Interviewer: The target is a cupin from Pseudomonadota, possibly a single domain, and the site is a patch of strands and adjoining loops.

Its sequence is: MDNISYKVLLRTDRSWDGECYDPYPSGPPELSLLRYEIPPRAVVPWHRHFAPCVGMVVSGTLHVESRSGLWRVLEAGDALPEMVETAYRGIAGDEPVVVLVFHAGVKGMPTTIFDSP

The starting binder, a nanobody numbered sequentially along its chain, is: EVQLLESGGGEVQPGGSLRLSCAASGFTFSDYEMSWYRQAPGKQREWVSTISDEGYTNYAESVKGRFTISRDNAKNTLYLQMSSLRAEDTAVYYCATRREEVDLSTAAAGQYWGQGTLVTVKP

Backbone model:
């Protein structure tokens, strides 16, 4: 008989670069869950989030790096406590990458901005 | 195709006011949240304000109480009323909207942007 179980994939008060999160923004809630589909070796451009959010790699290998040179390699099943207000980018490995990103957002507040040229 | 055209920028004295407009076309304006961003020379683009399709508004702390975002869905136009302007408000102001599905290889930074309108607050 199979038992129901769980495993904590992420429990933290800080982003992957070690910075503590600020309190959650106030206001009417707007949750979102985004599915990123990233071709092999493609680059997710430099971007910033405006509130704590969580990513999870569903498949493939994703490299993330900050402008200060910090980096992580994420494999399928890895969760990432995303950076807030500090830009980072993602780089897919040799296989396509799928990432789910959850935002605990607020109506009338953006979740993410990508840096433009 | 999505087009966003900002206007209303100019030069103003400290403490002055300006009203920015953004004419939108190429999408069902009333279905999408609209935002203002700004970029001062040598700095990253900064979020200023957002108004949802339902009319909820939010503001960056640096402008709260001084700027008011609004929209006119009949005219497909977004507005930013700026008051009590200060030197640090000098920037190019951009109108933006986010689509539900975005191809990052073709859309600039996952959002659609206008060309911007320059606001200069004299020191």
């Amino acid at each position: 008989m199979d038992n129901i179980s769980y495993k904590v994939l992420l429990r933290t008060d800080r982003s992957w670069d070690g910075e503590c999160y600020d309190p959650y923004p106030s206001g009417p809630p707007e949750l979102s869950l985004l599915r990123y589909e990233i071709p092999p070796r493609a680059v997710v451009p430099w971007h910033r989030h405006f509130a704590p959010c969580v990513g999870m790699v569903v498949s493939g290998t994703l490299h993330v790096e900050s402008r200060s040179g910090l980096w992580r390699v994420l494999e399928a099943g890895d969760a990432l406590p995303e950076m807030v207000e500090t830009a980072y980018r993602g780089i897919a490995g040799d296989e396509p990458v799928v990432v789910l990103v959850f935002h605990a957002g607020v109506k009338g507040m953006p979740t993410t901005i990508f840096d433009s040229p | 195709e999505v087009q966003l055209l900002e206007s209303g920028g100019g030069e103003v004295q400290p403490g002055g006011s300006l009203r920015l407009s953004c004419a939108a076309s190429g999408f069902t304006f009333s279905d999408y949240e609209m935002s203002w961003y700004r970029q001062a020379p040598g700095k990253q683009r900064e979020w200023v304000s957002t108004i949802s399709d339902e009319g909820y508004t939010n503001y960056a702390e640096s402008v709260k109480g001084r700027f008011t975002i609004s929209r006119d869905n009949a005219k497909n136009t977004l507005y930013l009323q700026m008051s009590s302007l200060r030197a640090e408000d000098t920037a190019v102001y951009y109108c933006a909207t986010r689509r539900e599905e975005v191809d990052l290889s073709t859309a600039a930074a996952g959002q659609y942007w206008g060309q911007g309108t320059l606001v200069t607050v004299k020191p």

How do they meet?

Designer: All structures and outcomes here are computed, not measured, so real binding may differ. The binder's CDR2 lies against the target loop around Lys107 and Gly108, its framework covers target Arg48, Phe50 and Ile113, and CDR3 reaches target Phe114.

Interviewer: What does E54W do in CDR2?

Designer: Binder Glu54 forms a salt bridge with target Lys107. With tryptophan, the modelled interface deteriorates and no reliable pose emerges. A bulky ring probably makes a poor partner for the lysine's charged tip.

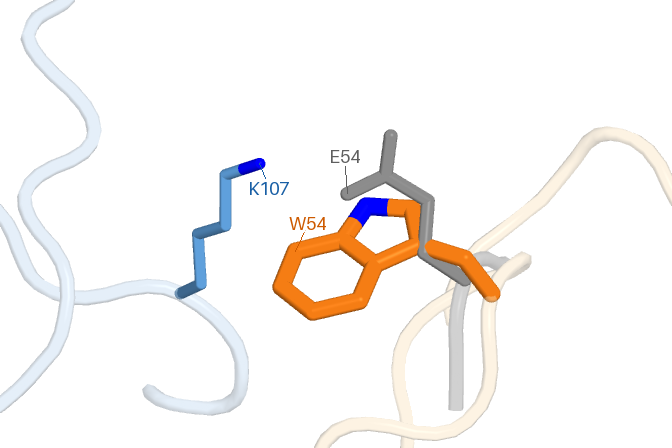
E54W is overlaid on the parent's pose near target Lys107, with the old side chain gray, the new one orange and the target blue. In every panel, a dashed line is a polar contact in that particular model; the text follows the consensus of the predictions, so the two can differ.

Interviewer: And N58D+R98E?

Designer: In CDR2, binder Asn58 touches target Gly108 and Met109, sharing a backbone hydrogen bond with the glycine. In CDR3, Arg98 hydrogen-bonds to target Thr112's backbone. The modelled interface deteriorates. The binder's placement becomes uncertain, and neither edit can be singled out.

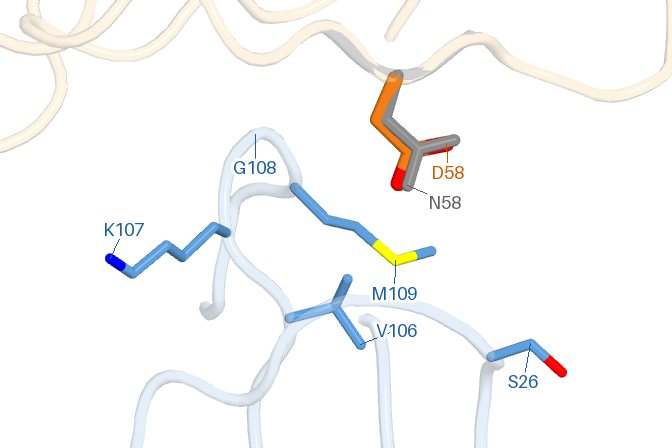
N58D is overlaid on the parent's pose beside target Gly108 and Met109.

Interviewer: What about E33D in CDR1?

Designer: Binder Glu33 sits near a like charge, target Glu30. Shortening it improves the modelled interface, so this design becomes the parent, the base for further edits. The acids remain close, but aspartate may ease their repulsion. Binder Tyr37 also gains contact with target Phe50.

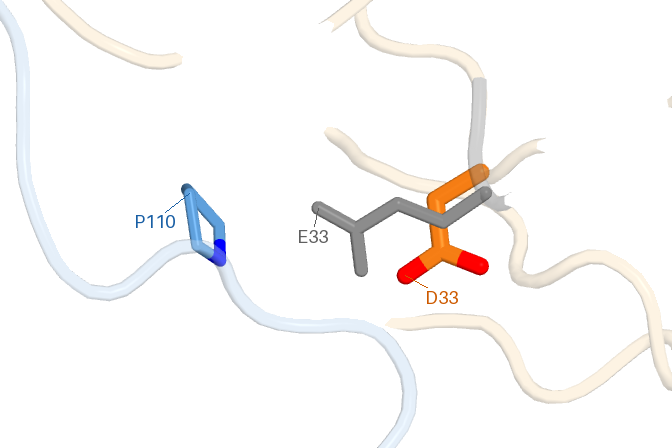
E33D is shown with target Pro110.

Interviewer: How does Y56K+A108L fare?

Designer: Tyr56 in CDR2 rests on target Pro28 and Lys107, while Ala108 in CDR3 has no steady contact. The modelled interface deteriorates sharply, leaving no dependable pose. Trading a ring for a positive charge beside a lysine could be responsible, though the edits aren't separated.

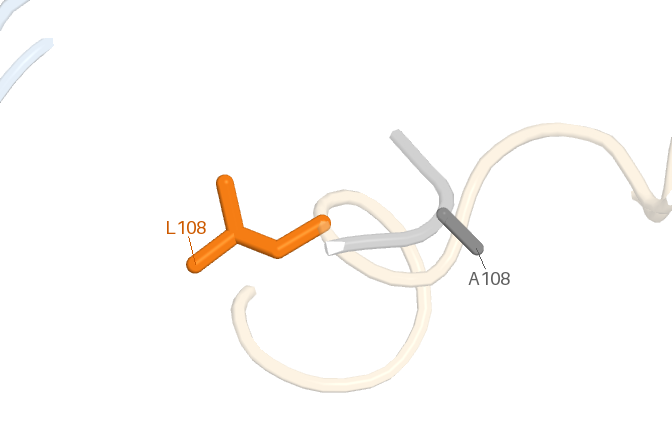
A108L is overlaid on the parent's pose, with no target residue close enough to draw.

Interviewer: And N58D alone?

Designer: Binder Asn58 lies against target Gly108. Here the modelled interface deteriorates greatly, and the pose is unresolved. Aspartate is about the same size, so its charge may be unwelcome beside the loop's backbone carbonyls.

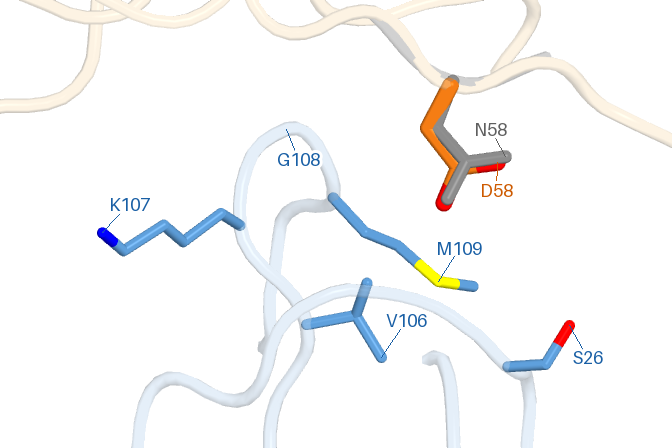
N58D is superimposed on the parent's pose near target Lys107 and Gly108.

Interviewer: What happens with A107G in CDR3?

Designer: Binder Ala107 has no steady partner. The modelled interface is essentially unchanged, and the parent stays. Glycine finds no partner either, and the contacts gained and lost elsewhere may cancel.

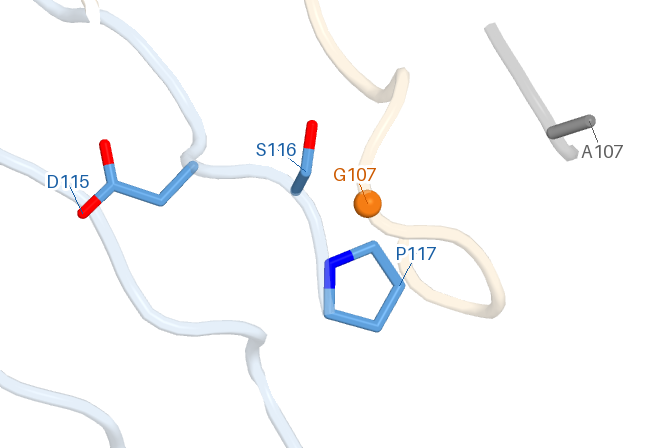
A107G appears near target Asp115, Ser116 and Pro117, with the parent overlaid on the new pose.

Interviewer: What about N58L?

Designer: Replacing the binder's amide at target Gly108 with leucine makes the modelled interface deteriorate severely. No trustworthy pose remains. A branched hydrocarbon probably suits this polar backbone poorly.

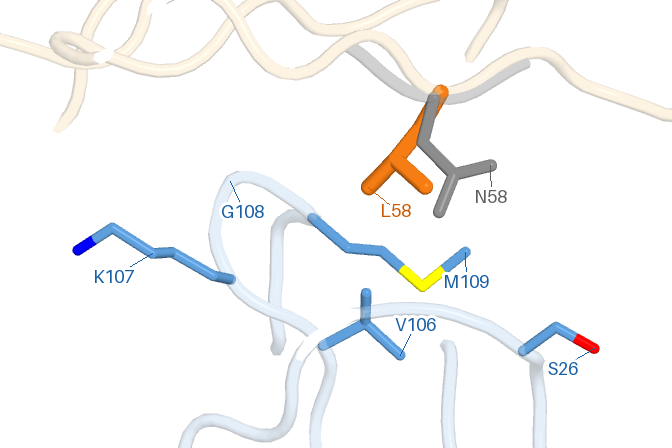
N58L is shown with target Lys107, Gly108 and Met109.

Interviewer: And R98E+A107G+A109G, all in CDR3?

Designer: Binder Arg98 and Ala109 both touch target Phe114, while Ala107 is free. The modelled interface improves, and all three edits carry forward. Binder Glu98 settles on target Pro110, and binder Gln111 hydrogen-bonds to the backbone of target Thr112 and Phe114. The glycines make little contact but may let the loop adjust, so credit goes to the combination.

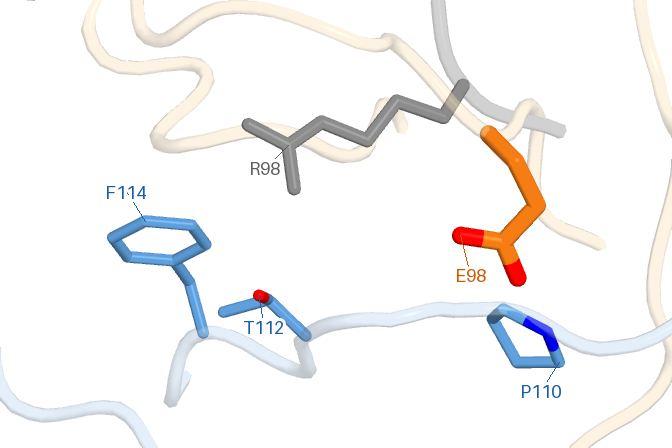
R98E is shown with target Pro110, Thr112 and Phe114.

Interviewer: What does N58Y+G110F do?

Designer: Binder Asn58 touches target Gly108, and Gly110 in CDR3 grazes target Phe114. The modelled interface deteriorates. Both rings find contacts, tyrosine with target Lys107 and Gly108, phenylalanine with target Leu34, Tyr36, Thr112 and Phe114. But the binder shifts and loses its Glu54 salt bridge and Trp47's contact with target Phe50, which may outweigh the added packing.

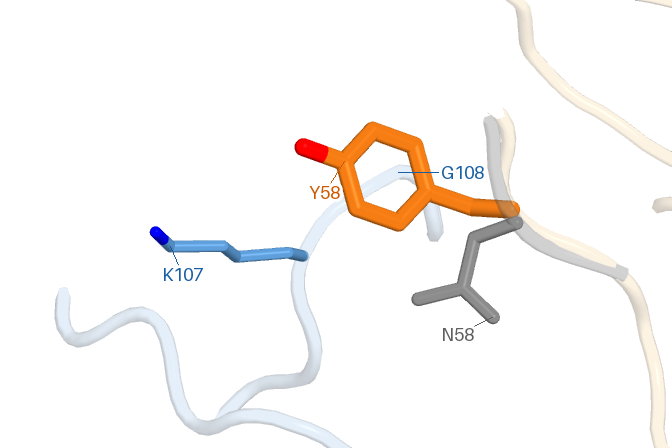
N58Y appears beside target Lys107 and Gly108, with the parent overlaid on the new pose.

Interviewer: And N58H?

Designer: This again replaces the binder's asparagine against target Gly108. There is a large deterioration in the modelled interface, with no settled pose. Histidine is polar too, so the spot seems to need a small, neutral amide specifically.

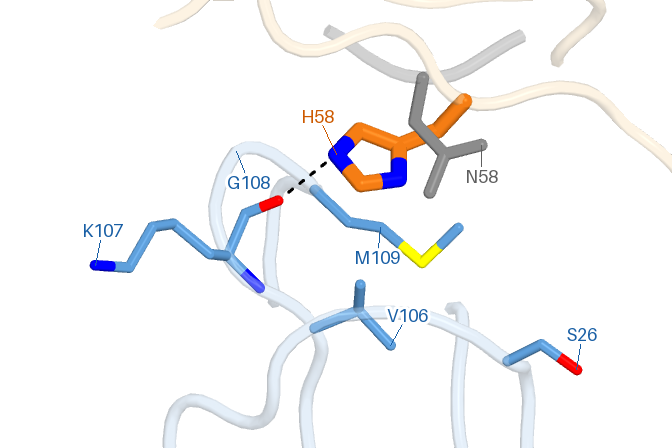
N58H is shown with target Lys107, Gly108 and Met109.

Interviewer: How about E98K?

Designer: Binder Glu98 rests on target Pro110. When its charge is reversed, the modelled interface deteriorates. Lysine only brushes target Thr112 and Phe114, and binder Gln111 loses its bond to that threonine. Glutamate may help position CDR3.

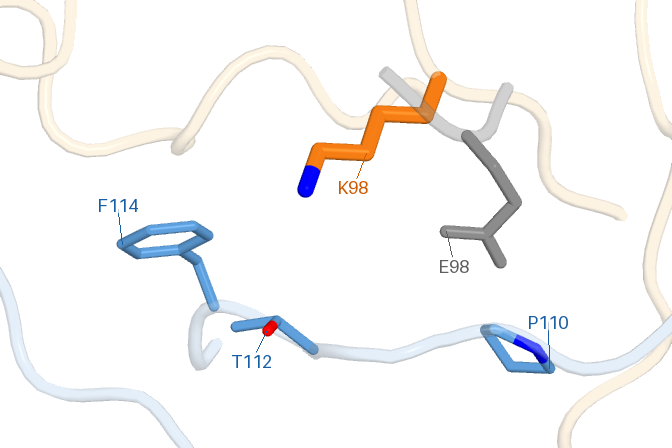
E98K is shown with target Pro110, Thr112 and Phe114.

Interviewer: And E98W?

Designer: With a large ring replacing that glutamate on target Pro110, the modelled interface also deteriorates. Tryptophan hardly reaches target Thr112, and the same hydrogen bond disappears. Bulk is apparently no substitute for the acid.

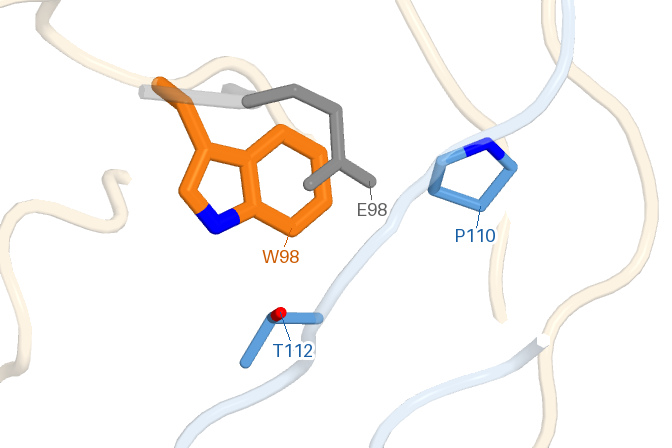
E98W is shown with target Pro110 and Thr112.

Interviewer: What comes of S52H+L104K?

Designer: Ser52 in CDR2 skims target Gly108, and Leu104 in CDR3 lies on target Pro45. The modelled interface improves, making this the parent. In a shifted pose, binder His52 hydrogen-bonds to target Glu30 and presses against Lys107 and Gly108, while the new lysine has no steady contact. Histidine plausibly fills space that serine leaves open, though the edits come together.

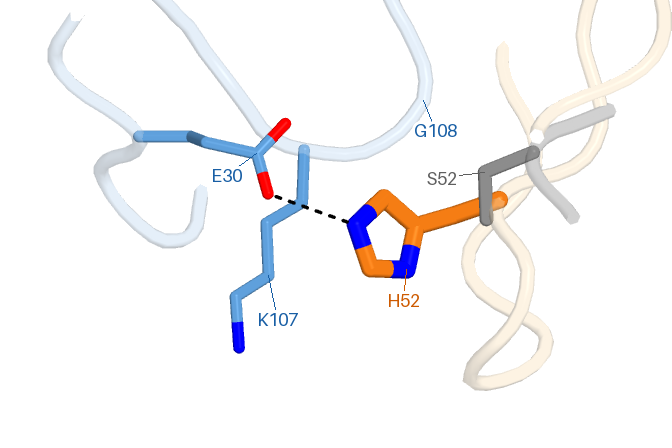
S52H is shown with target Glu30, Lys107 and Gly108.

Interviewer: And Y32K+H52S+R99N?

Designer: Binder His52 has those contacts, and Tyr32 in CDR1 has no steady ones. Arg99 in CDR3 hydrogen-bonds to target Tyr36 and touches Thr112 and Phe114. This design's modelled interface deteriorates. The pose moves, serine merely grazes target Gly108, and the other new residues find no lasting partner. Losing either histidine or arginine could explain it.

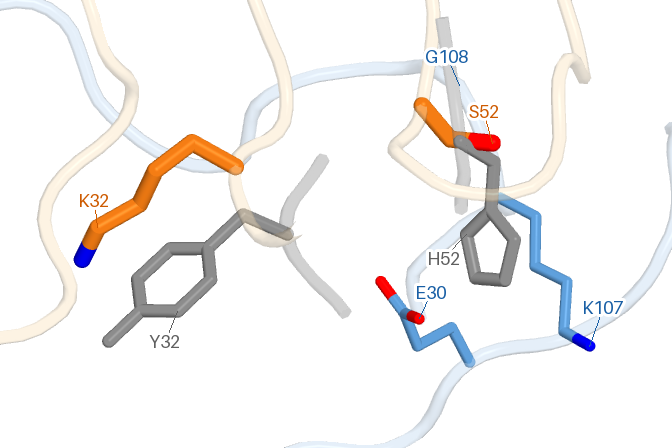
H52S and Y32K are shown with target Glu30, Lys107 and Gly108.

Interviewer: What about Y56R+E100Q?

Designer: Binder Tyr56 lies on target Pro28 and Lys107, and Glu100 in CDR3 hydrogen-bonds to target Thr111. The modelled interface deteriorates drastically, without a credible pose. Again a positive charge replaces the ring beside a lysine, which is suggestive, but again a second edit clouds the cause.

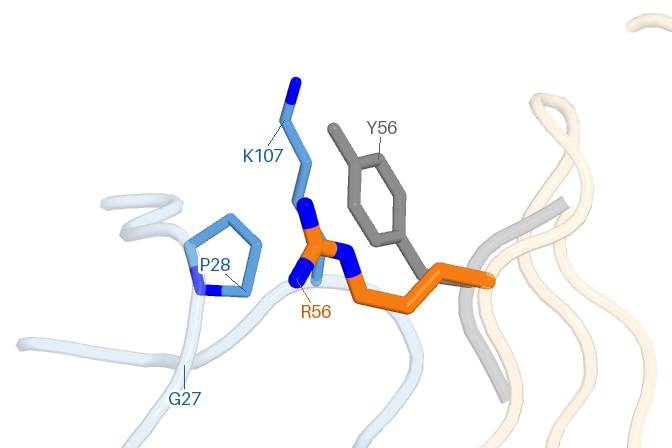
Y56R is overlaid on the parent's pose near target Gly27, Pro28 and Lys107.

Interviewer: How does E54Q compare?

Designer: Binder Glu54 has its salt bridge to target Lys107. The modelled interface holds about level, and the parent keeps glutamate. Glutamine hydrogen-bonds to the same lysine, suggesting that a similarly sized polar partner suffices, charged or not.

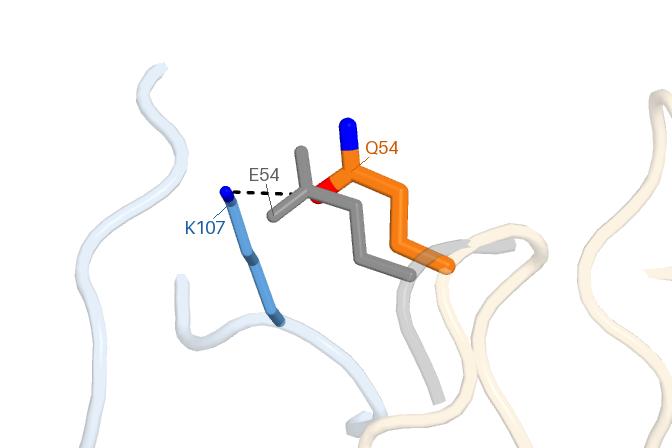
E54Q is shown with target Lys107.

Interviewer: And D33R?

Designer: Binder Asp33 still sits near target Glu30. With arginine the modelled interface improves, and the edit is kept. The pose shifts, and Arg33 forms a salt bridge with that glutamate, probably turning repulsion into attraction. Binder Gln44 and Gln111 gain hydrogen bonds to the backbone of target Glu85 and Phe114, respectively.

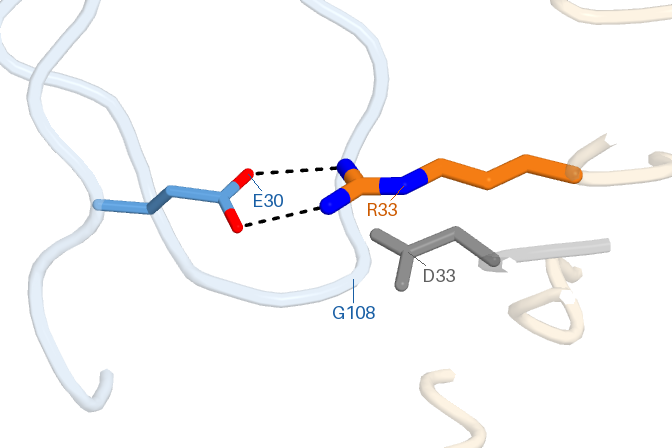
D33R is shown with target Glu30 and Gly108.

Interviewer: What does E98R do?

Designer: It restores the starting residue where binder Glu98 touches target Pro110. The modelled interface deteriorates steeply, and the binder cannot be placed reliably. This single edit supports a role for glutamate in the earlier triple edit, although no salt bridge explains the preference.

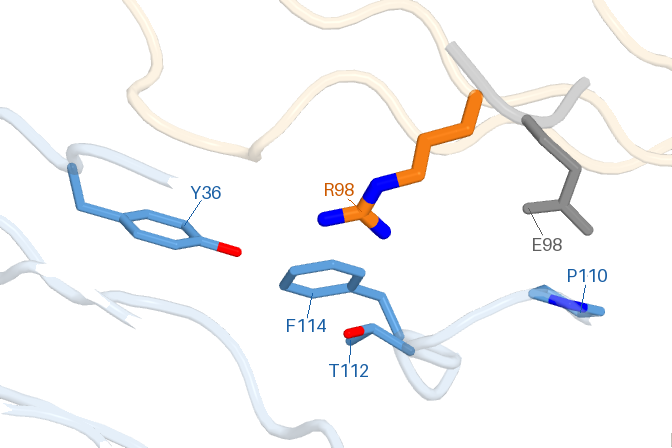
E98R is overlaid on the parent's pose near target Tyr36, Pro110, Thr112 and Phe114.

Interviewer: Which design ranks best overall?

Designer: The one carrying E33R+S52H+R98E+L104K+A107G+A109G relative to the start. Its modelled interface is far better and confidently predicted.

Its sequence is: EVQLLESGGGEVQPGGSLRLSCAASGFTFSDYRMSWYRQAPGKQREWVSTIHDEGYTNYAESVKGRFTISRDNAKNTLYLQMSSLRAEDTAVYYCATEREEVDKSTGAGGQYWGQGTLVTVKP

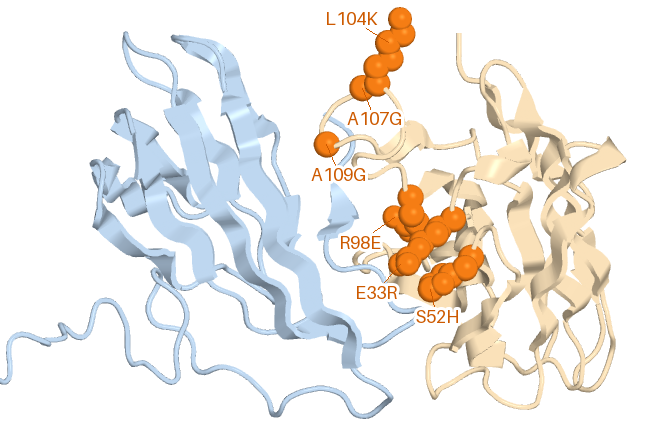
The final complex shows the target pale blue, the binder pale orange and side chains that differ from the start as orange spheres.

Interviewer: So what does this target want from a binder?

Designer: The predictions favor a positive Arg33 facing target Glu30, and a CDR2 fitted around target Lys107 and Gly108, with rings at binder His52 and Tyr56 and a small, neutral amide at Asn58. In CDR3 they favor Glu98 against target Pro110, with Gln111 bonding to target Phe114's backbone.

The unedited framework carries the rest. Its aromatic Tyr37, Trp47 and Trp113 cover the target's hydrophobic Phe50, Met109, Pro110 and Ile113, while its polar Gln44 and Arg45 meet target Arg48.

On the binder, the predictions argue against an acid at 33, tryptophan at 54, replacing Asn58, and positive or bulky residues at 98. A positive charge at 56 also looks unfavorable, though that rests on paired edits.